The most distinctive residue of this site had no side chain at all: a glycine within a helix, leaving a shallow hollow with leucines a turn away on either side. It belonged to the target, a DUF4351 domain-containing protein from Betaproteobacteria. Every structure and binding outcome described here was computed rather than measured.

Target sequence: MDMLETNIDRWKEQALAEGREQGMLLGMQQGMQQGIQQGMASGIEQGRQQGLAQGERQLLQRLLDRRFGPLPDWALARLAHADAAQLEAWSEAMLDAAALSEVLGAPPH

Starting binder: SQVRRERERLRREAESVNRAIDRLQRANPGGSPETRAEIRRLQREGYFLYDQYQRAARLEAAQQARQQ

Co-folded model of the target and the binder:
Amino acid sequence: MDMLETNIDRWKEQALAEGREQGMLLGMQQGMQQGIQQGMASGIEQGRQQGLAQGERQLLQRLLDRRFGPLPDWALARLAHADAAQLEAWSEAMLDAAALSEVLGAPPH
Amino acid sequence: SQVRRERERLRREAESVNRAIDRLQRANPGGSPETRAEIRRLQREGYFLYDQYQRAARLEAAQQARQQ
């Protein structure tokens, strides 16, 4: 246990945590640029576009799951087929929604 | 909130990926082909985590703006 931690030292811990976050972001940007440069040109661009949509889909799916509970199959399918513009619109709508249908629309018959 | 919790989870996962890369680089400074390939896989994983982290941060900012 770190014997230097006190109520006064909490400010130091917060500043160190913020510095670690900034260093993490910079390191990931550098690693991402290196990975792009080292990949194949055609595969890199296609992979970047697919990764951006998949990342947004995964985030939205997790947020909806945490807020409204396990997603039914129709919702998972709707998320899987959405393009980036639709995913962005649903992500914004989720912030104020009280029900899953207010985000993704009515379930199918 | 849930958006803040997910942003923090993504940060922790990204830090874990960075630590894994650092361990591989220190354990294998000559960089065998297998080690370089694993580092590239981890860098791609970090890319997905970083993109999700940035999106969560934007949603968190939007949520805060709505509360004003």

This 68-residue minibinder met the target with two helices. Each mutant was made from, and compared with, the best design so far, called the template. The starting binder was the first template.

## Mutant 1: F48Q and R66Y

Together, F48Q and R66Y were predicted to diminish binding greatly. Both lay in the binder's second helix, where Phe48 had rested on target Gly51, and Arg66 had formed salt bridges with target Glu92 and Asp96 while lying against Leu95. The mutant could not be placed reliably on the target. Losing either the flat ring or the positive charge could have been responsible.

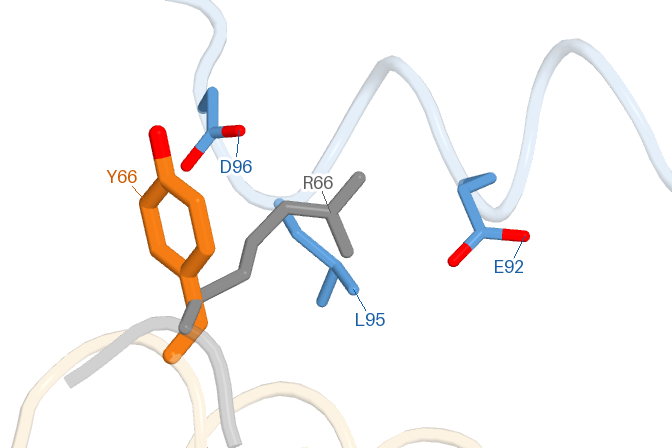
R66Y laid onto the template's pose, with the old side chain in gray, the new one in orange, and target Glu92, Leu95 and Asp96 in blue. The close-ups each come from a single predicted structure, whose polar contacts are dashed; the text counts only contacts that most of the models share.

## Mutant 2: Y47F

Y47F left predicted affinity about the same. In the second helix, Tyr47 had touched target Met32, whereas phenylalanine, lacking the hydroxyl, lay against target Arg48 and Leu52. Binder Asp51 also reached target Leu52, and binder Arg11 traded contact with target Met24 for a salt bridge to Glu21. These exchanges apparently balanced, and the template was kept.

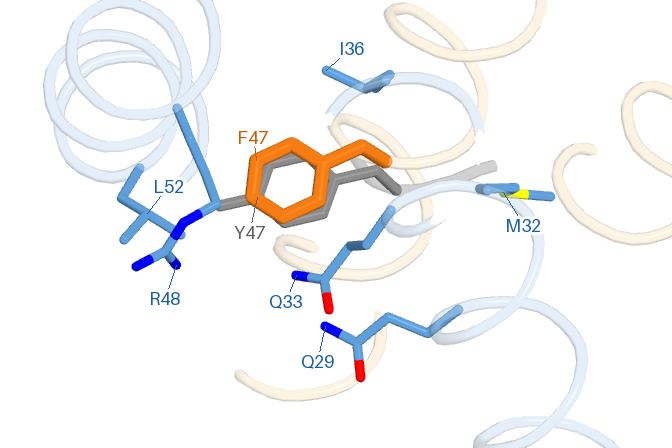
Y47F with target residues including Met32, Arg48 and Leu52.

## Mutant 3: L10I and L59F

Predicted binding was far weaker with L10I and L59F. Leu10, in the binder's first helix, had only grazed target Leu59, while the binder's own Leu59, in the second helix, had sat against target Ser91. No dependable complex emerged. A phenyl ring may have been too bulky there, or the beta-branched isoleucine may have disturbed the first helix.

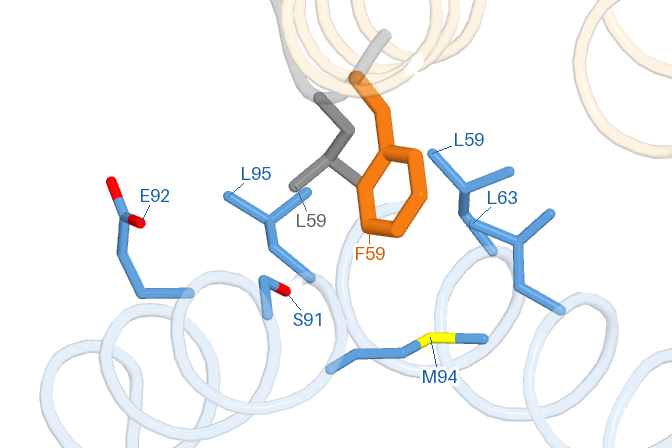
L59F among target residues including Leu63, Ser91, Met94 and Leu95.

## Mutant 4: L59S

L59S alone sharply decreased predicted affinity. The binder leucine that had covered target Ser91 became a short polar residue, and the binding arrangement became uncertain. Serine offers little nonpolar surface and favors helices less than leucine does, so this position probably needed a well-fitted hydrophobic side chain.

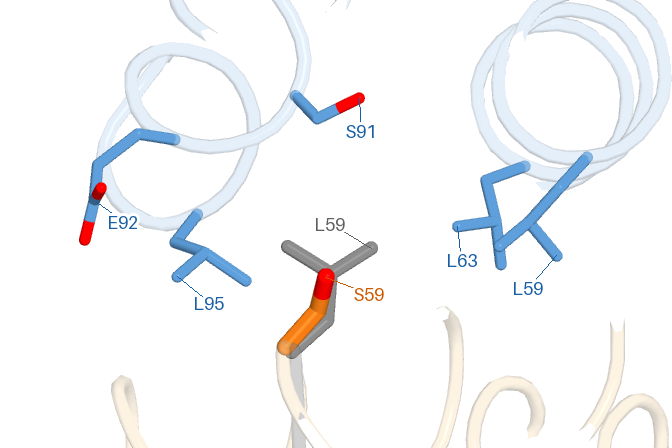
L59S laid onto the template's pose, near target Leu59, Leu63, Ser91, Glu92 and Leu95.

## Mutant 5: E6R and Y50L

The pair E6R and Y50L made predicted binding much weaker. In the first helix, Glu6 had formed a salt bridge with target Arg62 and touched Leu63; in the second, Tyr50 had lain across target Leu25 and Met32. The mutant had no trustworthy placement. Arginine facing arginine suggested repulsion, but the loss of the tyrosine ring could also have contributed.

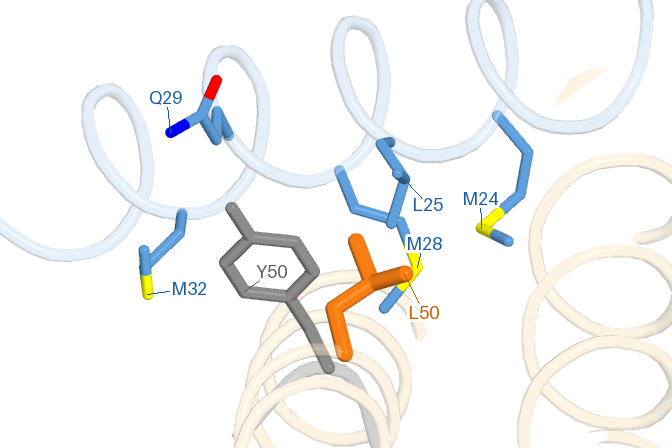
Y50L laid onto the template's pose, with target residues including Leu25, Met28 and Met32.

## Mutant 6: R7L and R11H

R7L with R11H was predicted to diminish binding. Both arginines projected from the binder's first helix, Arg7 forming a salt bridge with target Glu21 and Arg11 lying along target Glu21 and Met24. The new contacts could not be assigned with confidence. Leucine is uncharged and histidine mostly so, which plausibly left the target glutamate without a partner.

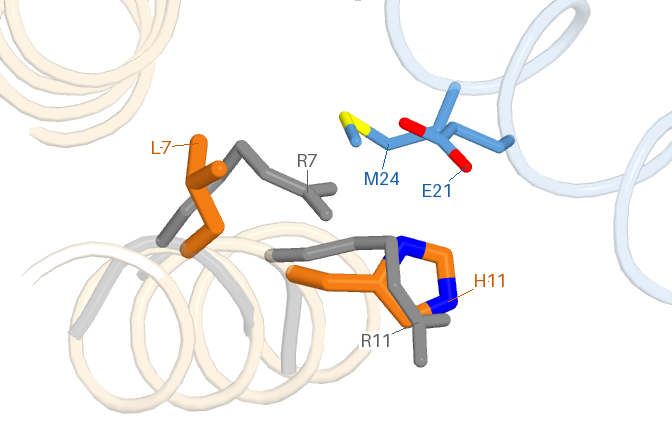
R7L and R11H laid onto the template's pose, beside target Glu21 and Met24.

## Mutant 7: Q63F

With Q63F, predicted affinity decreased steeply. Gln63, late in the binder's second helix, had only brushed target Leu95, and the mutant found no well-defined position on the target. So slight a contact did not explain so large a loss. The rigid ring may simply have lacked room, even beside a hydrophobic neighbor.

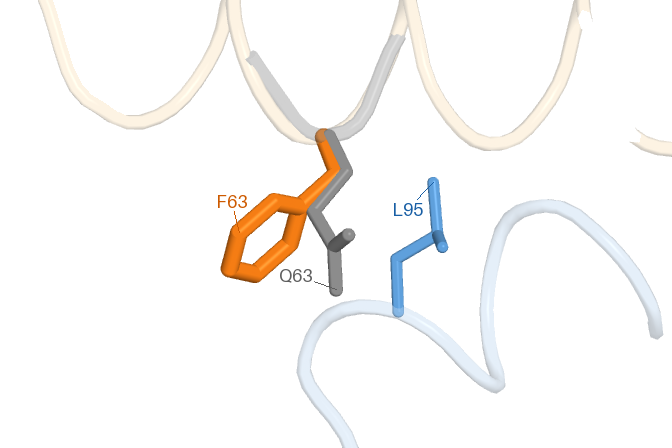
Q63F laid onto the template's pose, next to target Leu95.

## Mutant 8: R7Q

Predicted binding was weaker for R7Q. The mutation removed the charge behind binder Arg7's salt bridge to target Glu21, and the modelled complex was unreliable. Glutamine can still form hydrogen bonds but is shorter and neutral, suggesting that arginine's charge or reach mattered in this template.

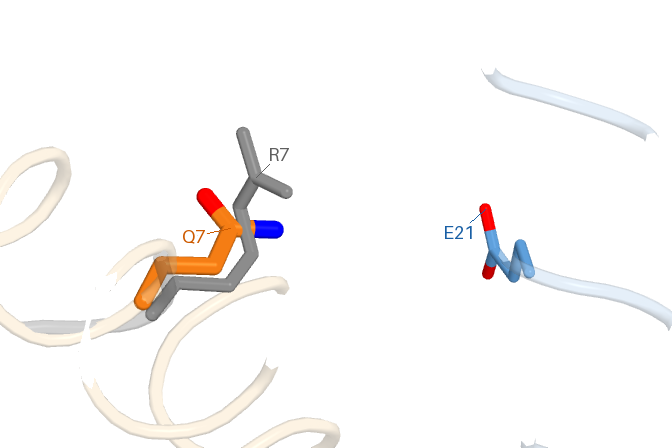
R7Q with target Glu21.

## Mutant 9: R7M and E15I

Combining R7M and E15I decreased predicted affinity. The first helix again lost the arginine that paired with target Glu21, along with Glu15, which had leaned on target Met24. Where the mutant sat was unclear. Methionine keeps much of arginine's length without its charge, so the result fitted a need for charge at binder position 7, although E15I may have shared the cost.

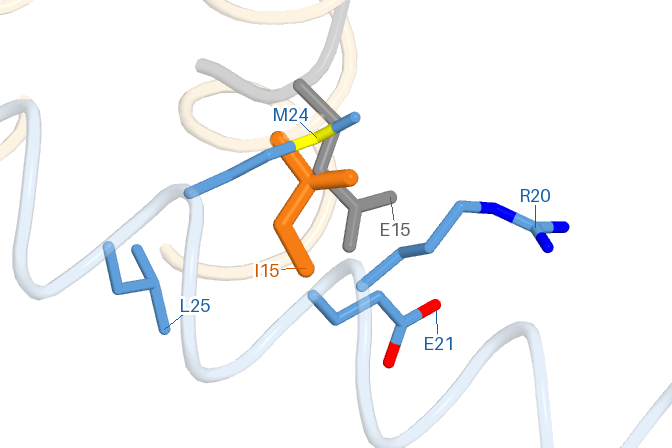
E15I with target Arg20, Glu21, Met24 and Leu25.

## Mutant 10: Q2I and Y47F

Together, Q2I and Y47F were predicted to boost binding. At the start of the first helix, Gln2 had touched target Arg66 and Arg67 and hydrogen-bonded to the backbone of the former; Ile2 lay against Arg67. Binder Phe47 kept target Met32 and added Leu52, while binder Tyr50 lost its contact with that methionine.

Since Y47F alone had made little difference, the gain probably came from Q2I or from the combination, though the contacts offered no clear reason. Both mutations were carried into the new template.

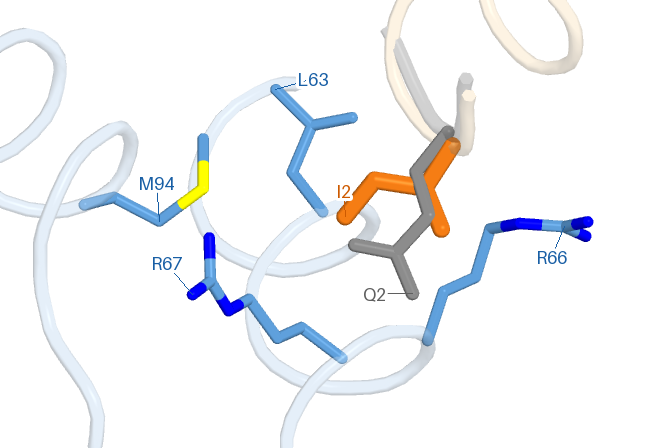
Q2I with target Leu63, Arg66, Arg67 and Met94.

## Mutant 11: F47W and R66M

Predicted binding became far weaker with F47W and R66M. Binder Phe47 had contacted target Met32 and Leu52, and binder Arg66 had paired with target Glu92 and Asp96. No convincing arrangement was found for the mutant. Methionine cannot form salt bridges, and the result echoed the mutant carrying R66Y, but the larger tryptophan remained another possible cause.

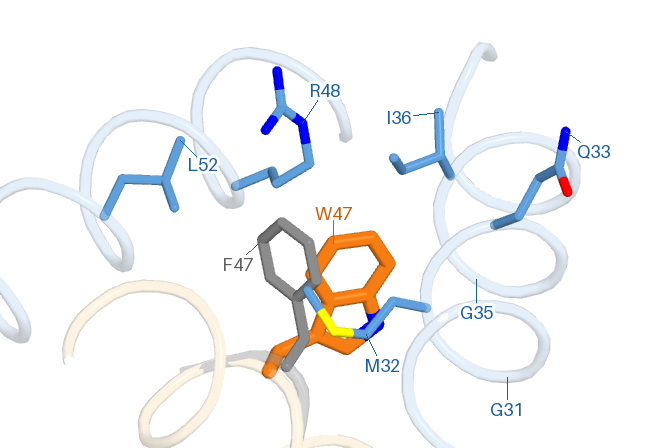
F47W with target residues including Met32, Ile36, Arg48 and Leu52.

## Mutant 12: V3I

V3I increased predicted affinity. Val3, in the first helix, had scarcely reached the hydrophobic patch of target Leu63, Met94 and Leu95. Ile3 settled against Leu63 and Met94, and binder Ile2 also gained contact with target Leu63. One extra carbon apparently closed a gap while preserving the branched, nonpolar character of the position. The template now included V3I.

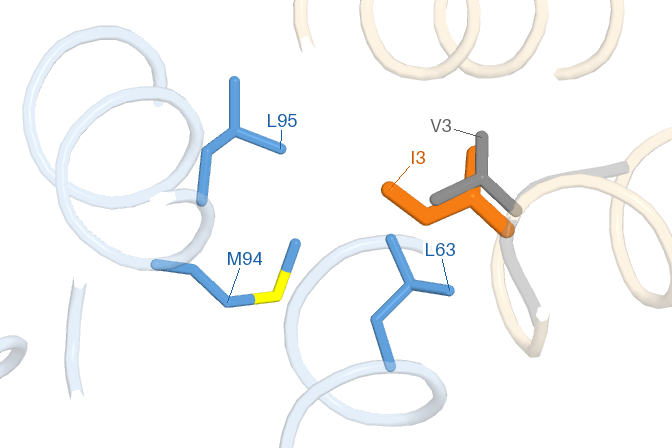
V3I with target Leu63, Met94 and Leu95.

## Mutant 13: R55I

Predicted binding was stronger with R55I. In the second helix, Arg55 had formed salt bridges with target Glu56 and Glu88, whereas Ile55 rested against target Glu56 and Leu59. The binder shifted, and its Arg58 took over the pairing with Glu56. Binder Glu6, Ala14 and Tyr50 lost their packing against target Arg62, Met24 and Leu25, respectively.

Exposed salt bridges compete with water, so covering a leucine may have been worth more, especially with another arginine available to meet the charge. This mutant became the template.

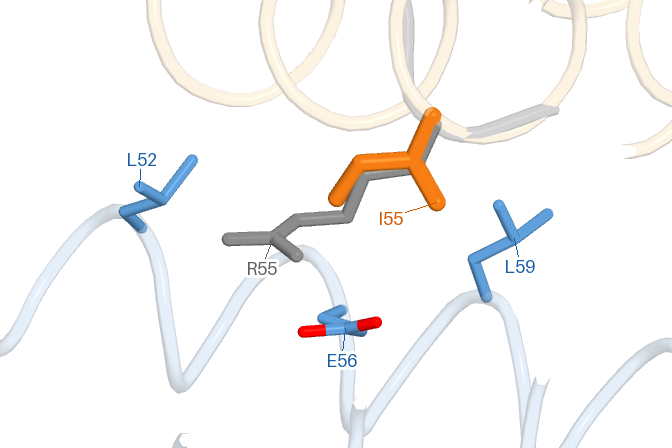
R55I with target Leu52, Glu56 and Leu59, the old binder laid onto the new pose.

## Mutant 14: F48E

F48E was predicted to diminish binding severely. Binder Phe48 had covered target Gln54, Gly55 and Gln58, but Glu48 made no lasting contact. Binder Arg58 also lost its salt bridge to target Glu56. New interactions, including binder Asp51 with target Arg48 and binder Gln52 with target Gln58, did not compensate. A glycine leaves the helix backbone exposed, a surface that probably suited a flat ring much better than a water-seeking carboxylate.

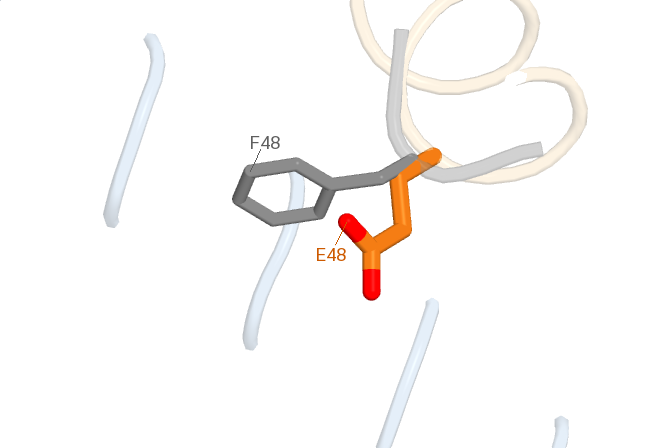
F48E, the old binder laid onto the new pose, with no target residue near enough to draw.

## Mutant 15: I2W and E6W

Introducing I2W and E6W greatly decreased predicted affinity. Binder Ile2 had lain against target Arg66 and Arg67, and binder Glu6 had formed salt bridges with target Arg62 and Arg66. The mutant adopted a different pose, with Trp2 against target Glu56, Leu87, Glu88 and Ser91, and Trp6 against target Leu63, Met94 and Leu95. The large rings found surfaces to cover, but seemingly at the expense of a more favorable arrangement.

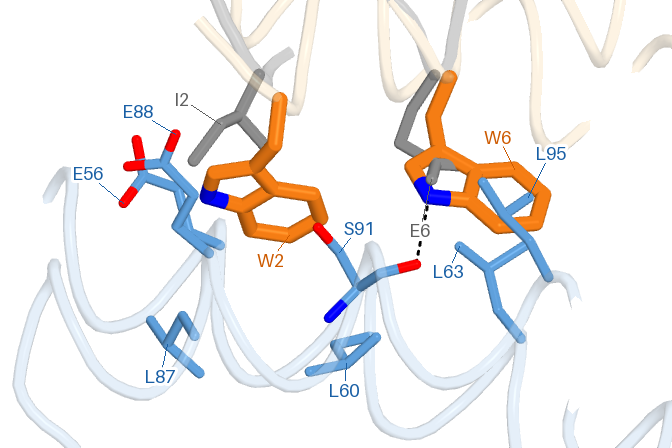
I2W and E6W with target residues including Glu56, Leu63, Glu88 and Ser91, the old binder laid onto the new pose.

## Mutant 16: E6W

On its own, E6W gave weaker predicted binding. The salt bridges to target Arg62 and Arg66 disappeared, and the pose again changed. Trp6 contacted target Leu63, Met94 and Leu95 and hydrogen-bonded to the backbone of Ser91. This mutation was thus enough to move the binder, probably because the glutamate had helped align it. The larger loss in the preceding mutant suggested an added cost from I2W.

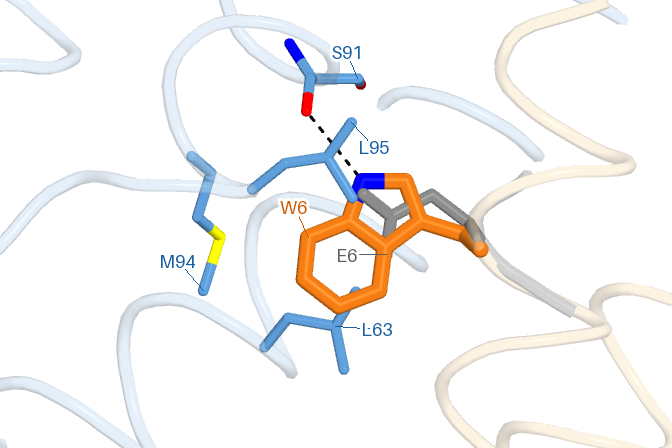
E6W with target Leu63, Ser91, Met94 and Leu95, the old binder laid onto the new pose.

## Mutant 17: I2N and A14Q

Predicted affinity was essentially unchanged by I2N and A14Q. Asn2 kept contact with target Arg66 but not Arg67. Farther along the first helix, Ala14 had just skimmed target Leu4, and Gln14 found no steady partner. As the pose shifted, binder Arg5 and Glu6 gained packing against target Arg66 and Arg62, respectively, and binder Asp51 paired with target Arg48. These gains may have offset any loss, and the template stood.

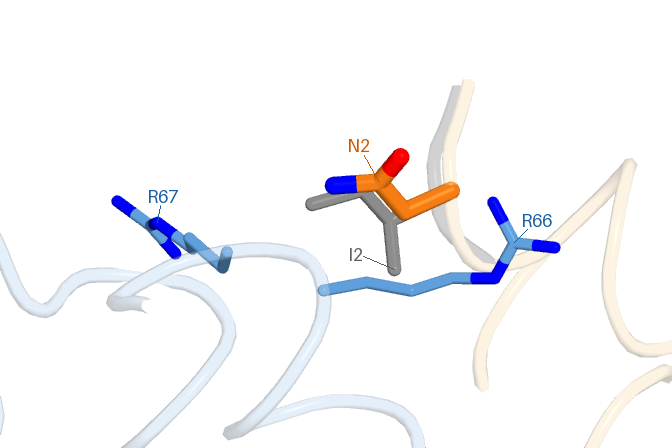
I2N with target Arg66 and Arg67, the old binder laid onto the new pose.

## Mutant 18: Q52S

Q52S made predicted binding far weaker. Gln52 had extended from the binder's second helix to lie on target Gly55, whereas Ser52 hardly reached target Gly55 or Leu59. Because glycine contributes no side chain, its partner must span the distance, and serine was probably too short to fill the hollow.

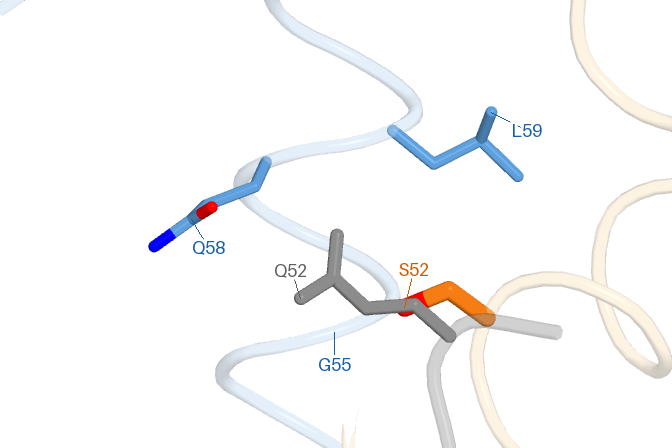
Q52S with target Gly55, Gln58 and Leu59.

## Mutant 19: N18V and D51L

With N18V and D51L, predicted affinity decreased. In the first helix, Asn18 had contacted target Asn7 and Trp11, but in the shifted pose Val18 only grazed target Met28. In the second helix, Leu51 kept the aspartate's contact with target Leu52 and added Gly51. Binder Glu6 and Arg11 gained packing on target Arg62 and Met24, respectively. Losing the contact with the tryptophan may have outweighed these gains, though neither mutation was tested alone.

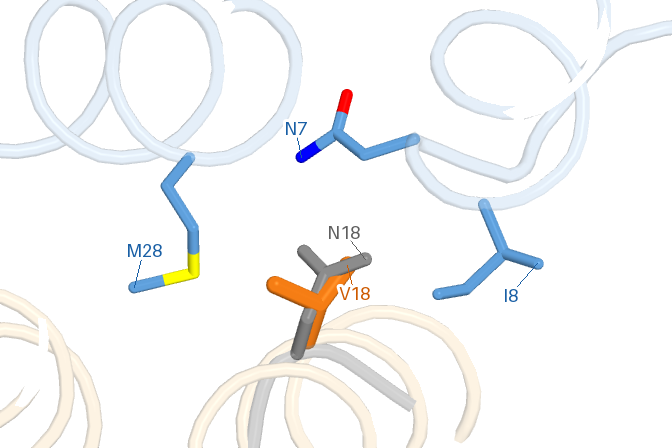
N18V with target Asn7, Ile8 and Met28, the old binder laid onto the new pose.

## The final template

The best design was mutant 13, which carried Q2I, V3I, Y47F and R55I. Its predicted binding was far stronger than that of the starting binder, and its interface was modelled with confidence.

Final sequence: SIIRRERERLRREAESVNRAIDRLQRANPGGSPETRAEIRRLQREGFFLYDQYQIAARLEAAQQARQQ

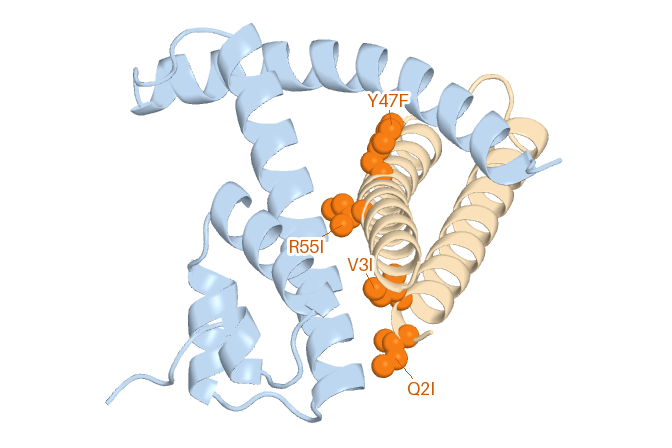
The whole final complex, with the target in pale blue, the binder in pale orange, and the side chains changed by Q2I, V3I, Y47F and R55I as orange spheres.

## What the predictions favored

At the center of the site, the predictions favored side chains able to cover the helix around target Gly55: an aromatic ring at binder position 48 and the reach of glutamine at 52. Medium-sized aliphatic residues suited the surfaces nearby, with binder Ile55 on target Leu59, binder Leu59 on target Ser91 and Leu95, and binder Ile3 on target Leu63 and Met94.

Complementary charges surrounded this core. Binder Glu6 met target Arg62 and Arg66, binder Arg58 met target Glu56, and binder Arg66, which was never mutated alone, met target Glu92 and Asp96. Binder Asn18, Ile21 and Phe47 gathered around target Trp11, although contacts on that side varied between models.

The predictions disfavored shrinking binder positions 52 or 59 to serine, placing an acid at 48, and removing the charge at 6 or 7, even though Arg7 lay outside the final interface. Every mutant that put phenylalanine, tyrosine or tryptophan at binder position 2, 6, 59, 63 or 66 also had weaker predicted binding. Modest, well-fitted nonpolar side chains, with the surrounding charges kept paired, fared better than added bulk.